# Mutating a nanobody against an ACT domain-containing protein

A tyrosine on a loop, just after two threonines and a glutamate, marks the site on this target, an ACT domain-containing protein from Coriobacteriia. Nearby strands add a phenylalanine, a valine and several charged side chains.

Target sequence: MIDQITVFLENKRGRIASLCRTLGDANINMAALSVADTTEYGIVRIICSDTDAAIAALDAGGYRAVKTKVMAIAVPHHPGGAADLLEKLDDLDVDIEYFYCFSTTDDLAVLALKISDPASAAEASWAIEKAGFHVFDQDEIE

The binder is a 114-residue nanobody (VHH) with this starting sequence: QVQLVESGGGLVQAGGSLRLSCAASGSTDDIYIMGWYRQAPGKQRELVAAIFSDGDIDYADSVKGRFTLSRDNAKNTVYLQMNSLKPEDTAVYYCNVITEVEYWGQGTQVTVSS

All structures and binding effects described here are computed, and none has been measured. Residues are numbered sequentially along each chain, without an antibody numbering scheme. Each candidate is made from the current lead, the best design so far, and compared with it.

## Candidate 1: E102→D

Would E102→D leave the nanobody binding the target any differently from the starting design?

Prediction: Yes, more weakly. In CDR3, E102 rests against target T38 and hydrogen-bonds to both the side chain and backbone of target T39. With aspartate, no reliable bound arrangement emerges. The charge is unchanged, so the shorter reach is a likely cause. E102 stays.

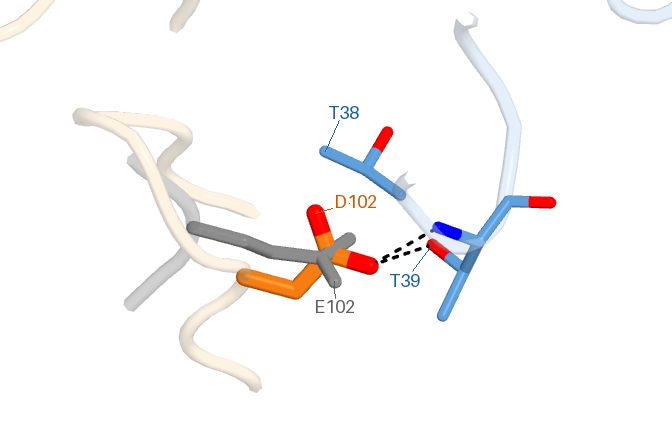
E102→D beside target T38 and T39, with the old side chain gray, the new one orange and target residues blue. Only one of the repeated predictions is pictured each time, with dashes for its possible hydrogen bonds; only those that persist from model to model count as bonds in the text.

## Candidate 2: Y32→F

True or false: relative to the current lead, would Y32→F favor binding?

Prediction: False; binding would be essentially unaffected. Either ring at this CDR1 position lies against target F8 and V66, which suggests that the tyrosine hydroxyl adds little here. The lead keeps Y32.

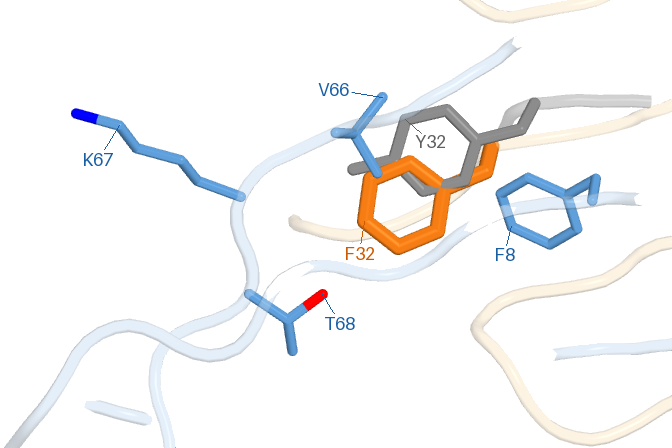
Y32→F with target F8, V66, K67 and T68.

## Candidate 3: S53→V

Is S53→V deleterious to binding?

Prediction: No, it is about neutral. In CDR2, S53 has no lasting target contact, and valine only grazes target V66. Elsewhere, binder Y32 gains a hydrogen bond to target T68 and binder E100 a salt bridge with target R45, while binder I98 and E100 lose touch with target F8 and T6, respectively. These shifts may offset one another. S53 is retained.

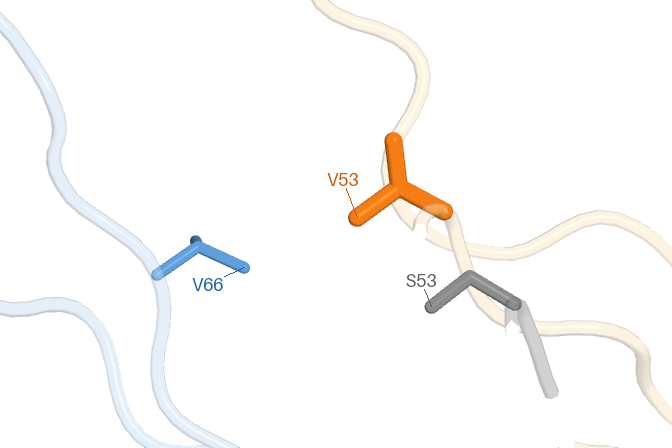
S53→V near target V66.

## Candidate 4: E100→D

How does E100→D change binding?

Prediction: It leaves binding much as it is. In CDR3, E100 hydrogen-bonds to target T6, T68 and Y98 and lies against target K114. Aspartate gives up the threonines, but keeps Y98 and a backbone hydrogen bond to target R45, and forms a salt bridge with K114. Binder V101 also settles against Y98. The new contacts plausibly repay the lost ones, and the lead keeps E100.

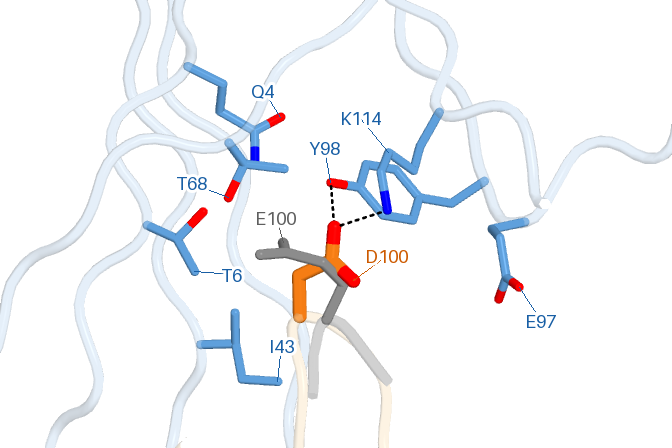
E100→D among target residues including T6, T68, Y98 and K114.

## Candidate 5: Y32→W and F52→W

If a variant with Y32→W and F52→W were made, would it lose grip on the target?

Prediction: No, its grip would tighten. W32 covers target F8 and V66, as tyrosine does. In CDR2, W52 keeps the phenylalanine's contacts with target Y41 and R64 and also reaches F8, while binder I98 loses touch with F8. Broader rings may cover this largely aromatic patch better, but the comparison cannot divide the credit between the mutations. Both enter the new lead.

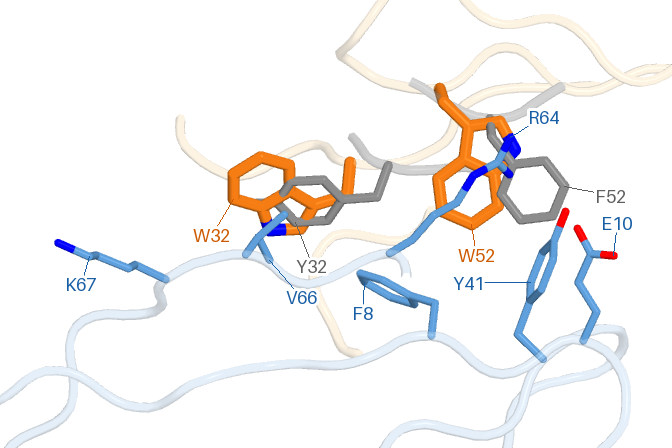
Y32→W and F52→W with target residues including F8, Y41, R64 and V66.

## Candidate 6: S53→I

Would S53→I make the nanobody bind any differently from the current lead?

Prediction: No, essentially no differently. Neither residue holds a contact with the target, so the added hydrophobic surface apparently finds no partner. The mutation is not carried forward.

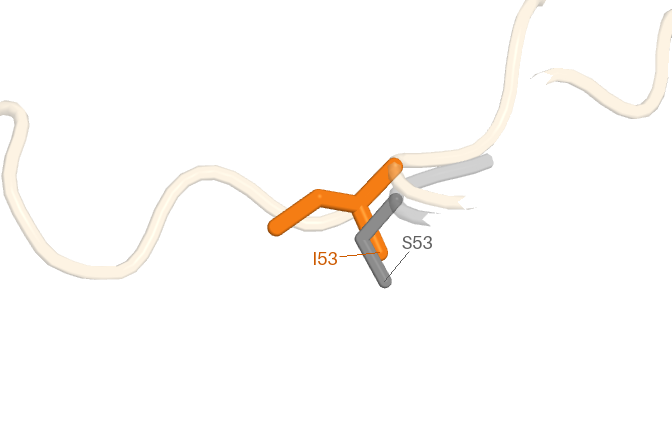
S53→I, with no target residue close enough to be drawn.

## Candidate 7: S27→A

True or false: would S27→A favor binding over the current lead?

Prediction: False; binding would stay about the same. In CDR1, S27 hydrogen-bonds to the backbone of target S116. Alanine has no hydroxyl and simply rests against S116, while binder Q1 gains a backbone hydrogen bond to target D95. The serine's bond seems dispensable, but the lead is unchanged.

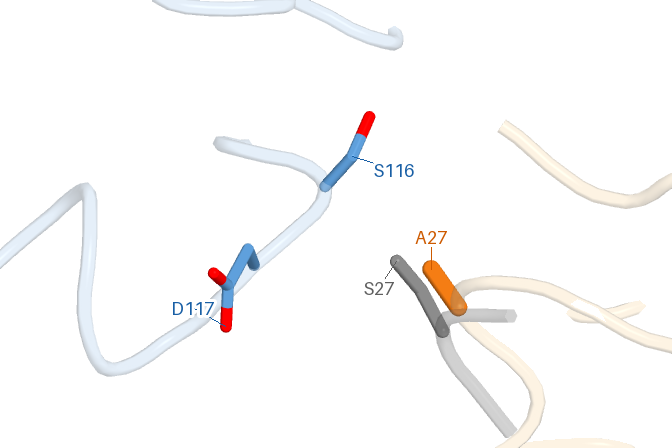
S27→A beside target S116 and D117.

## Candidate 8: E102→L

Is E102→L deleterious to binding?

Prediction: Yes, severely. E102 fits against target T38 and T39 and hydrogen-bonds to the latter. Leucine offers similar bulk but cannot make those side-chain bonds, and the complex can no longer be modelled with confidence. Bulk alone appears insufficient for this polar loop. E102 stays.

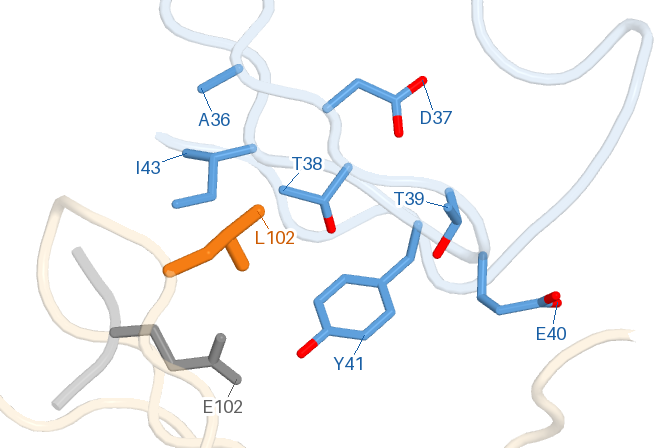
E102→L with target residues including T38, T39, E40 and Y41.

## Candidate 9: E102→G

Briefly, what does E102→G do to binding?

Prediction: It erodes binding greatly. Glycine removes the whole side chain that meets target T38 and T39 and may also loosen CDR3. There is no trustworthy bound structure to inspect. Together, aspartate, leucine and glycine suggest that this position needs both the length and the polar tip of glutamate, which the lead retains.

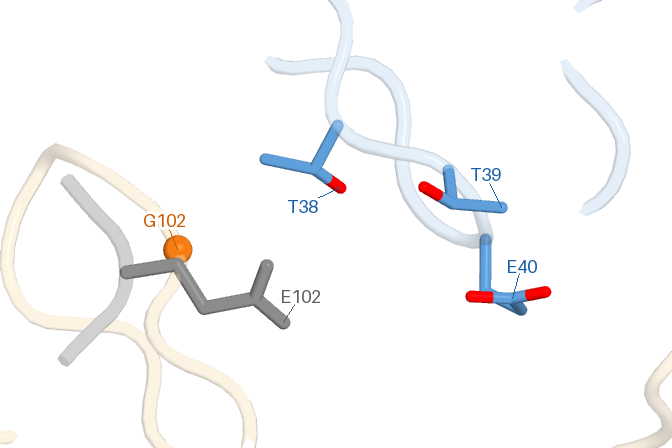
E102→G beside target T38, T39 and E40.

## Candidate 10: W52→M

If the W52→M variant were made, would it lose grip on the target?

Prediction: Yes, its grip would loosen. Tryptophan spans target F8, Y41 and R64, whereas methionine touches only Y41. Binder W32 shifts from target V66 toward L9, Y41 and R64. Binder D30 loses its salt bridge with target K114, and binder L47 its contact with target E40. A broad, rigid ring may seat the nanobody in a way that a flexible chain cannot. W52 stays.

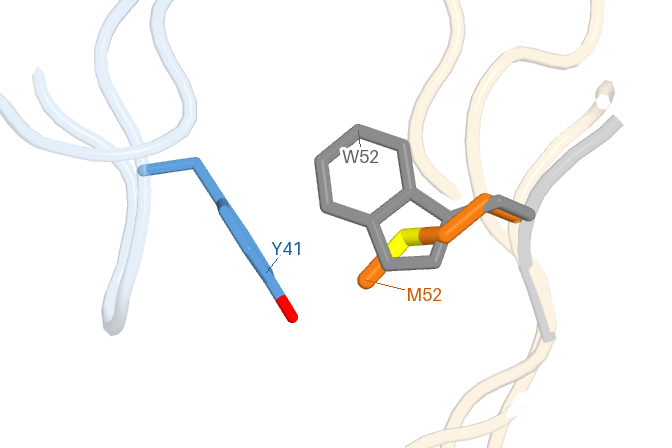
W52→M near target Y41, with the old binder laid onto the new pose.

## Candidate 11: S27→Y

Would the S27→Y variant bind any differently from the current lead?

Prediction: Yes, more strongly. Tyrosine gives up the serine's hydrogen bond to the backbone of target S116 and makes no persistent contact itself. Binder T28 takes over that bond, and binder D29 replaces D30 as the salt-bridge partner of target K114, although this puts it near the like-charged target E97. Binder E100 no longer presses against target T6. The benefit is probably indirect, through a rearranged CDR1. This candidate becomes the lead.

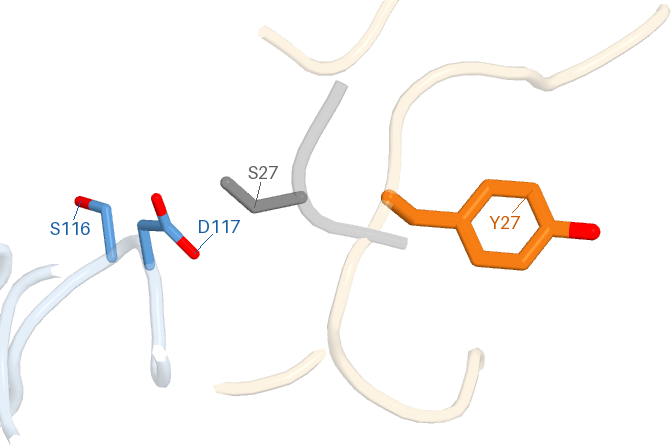
S27→Y with target S116 and D117.

## Candidate 12: D29→S

True or false: relative to the current lead, would D29→S favor binding?

Prediction: False; it would disfavor binding. Serine removes the negative charge near target E97, but reduces the salt bridge with target K114 to a hydrogen bond. Hydrogen bonds from binder D58 to target Y41 and from binder E100 to target T6 also disappear. These losses seem to outweigh any relief from repulsion, so D29 stays.

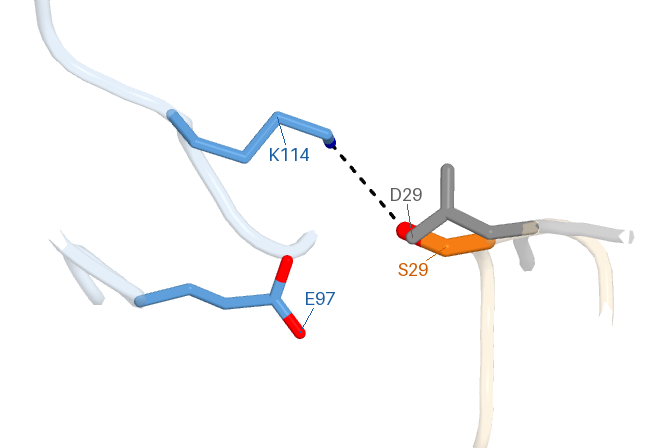
D29→S near target E97 and K114.

## Candidate 13: W32→I

Is W32→I deleterious to binding?

Prediction: No; it is advantageous. Tryptophan touches target F8 and V66, and isoleucine only F8, so the contacts alone do not explain the gain. A compact, branched side chain may fit more easily beside F8. I32 joins the lead.

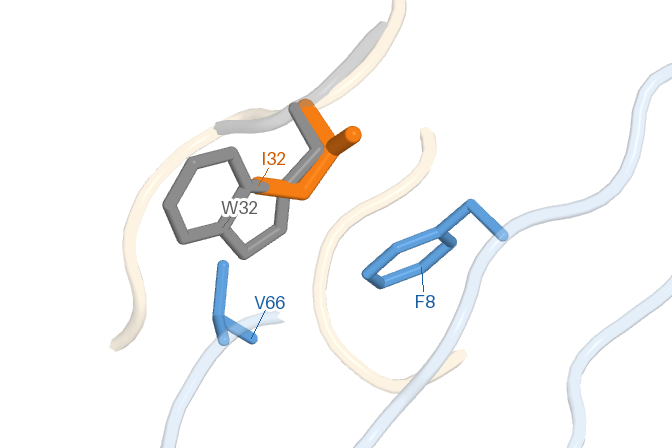
W32→I with target F8 and V66.

## Candidate 14: S53→I

With Y27 and I32 now in place, how does S53→I change binding?

Prediction: It leaves binding about as it is. Once again, neither serine nor isoleucine engages the target consistently. The lead keeps S53.

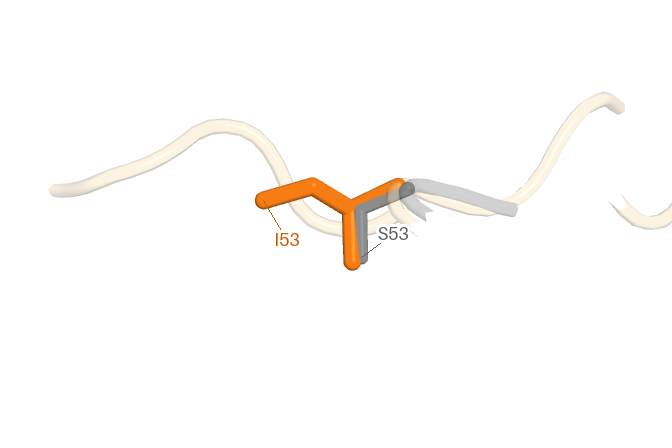
S53→I in the current lead, with no target residue near enough to show.

## Candidate 15: I32→Y

If the I32→Y variant were made, would it lose grip on the target?

Prediction: Yes, its grip would loosen sharply. Tyrosine keeps the contact with target F8 and regains V66. However, binder I98 moves from F8 to target Y41, and binder A50 loses touch with Y41. The ring may disturb neighboring packing in this lead, so touching more of the target need not help. I32 stays.

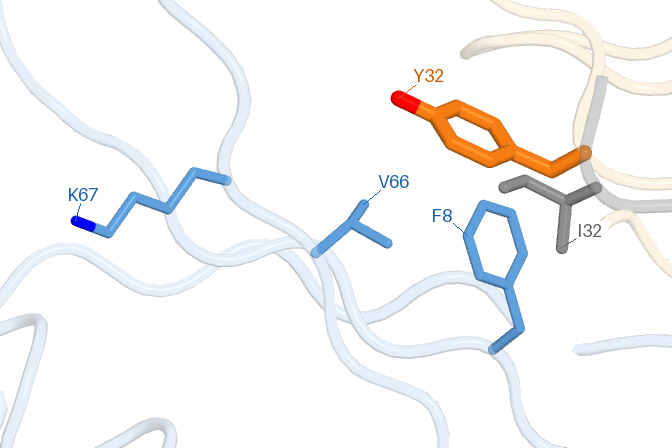
I32→Y with target F8, V66 and K67.

## Candidate 16: D29→G and A50→L

Would D29→G and A50→L together leave the nanobody binding any differently from the current lead?

Prediction: Yes, far more weakly. In the lead, D29 pairs with target K114, and A50 in CDR2 sits against target Y41. The variant cannot be placed reliably on the target. Glycine removes the charge and leucine may crowd Y41, but neither mutation is tested alone, so the blame cannot be assigned. Neither is kept.

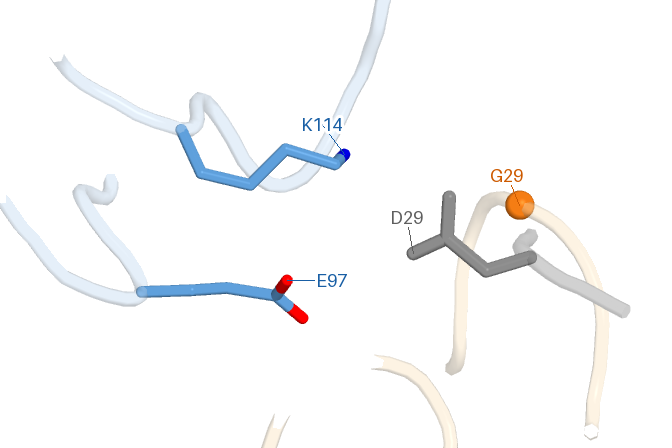
D29→G near target E97 and K114.

## The final design

The best design overall is candidate 13, which carries S27→Y, Y32→I and F52→W relative to the start. It is predicted to bind far better than the starting nanobody, and its interface is modelled with confidence.

Final sequence: QVQLVESGGGLVQAGGSLRLSCAASGYTDDIIIMGWYRQAPGKQRELVAAIWSDGDIDYADSVKGRFTLSRDNAKNTVYLQMNSLKPEDTAVYYCNVITEVEYWGQGTQVTVSS

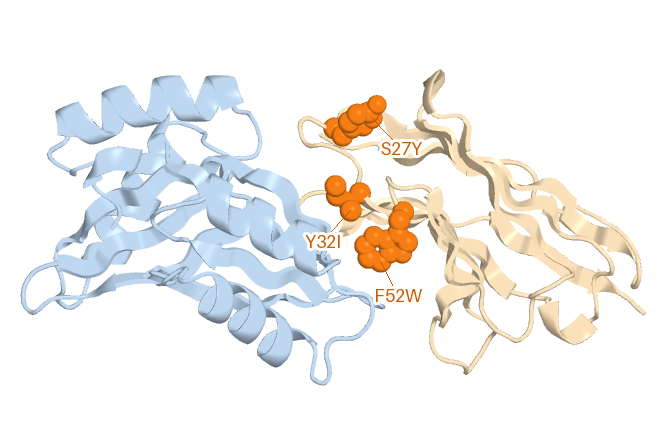
The final complex, with the target pale blue, the binder pale orange and side chains that differ from the start as orange spheres.

## What this target wants from a binder

At the target's T38 and T39, the predictions favor glutamate at binder position 102, apparently for its reach and hydrogen bonding. Framework residues Y37, L47 and W104 rest against the same loop.

Around target F8 and Y41, they favor a broad aromatic side chain at binder position 52 and a compact hydrophobic one at 32, alongside binder I33, A50 and I98. Acidic side chains meet the target's positive charges: binder D29 pairs with K114, and binder D54 and D56 with R64. Tyrosine is favored at binder position 27, seemingly for its effect on CDR1. Position 100 accepts either acid in the starting design, and valine or isoleucine at 53 brings no clear gain.

The predictions argue against shortening E102 or removing its polar tip, replacing W52 with methionine, returning tyrosine to position 32 in the final design, and neutralizing D29, whether alone or together with a larger residue at position 50.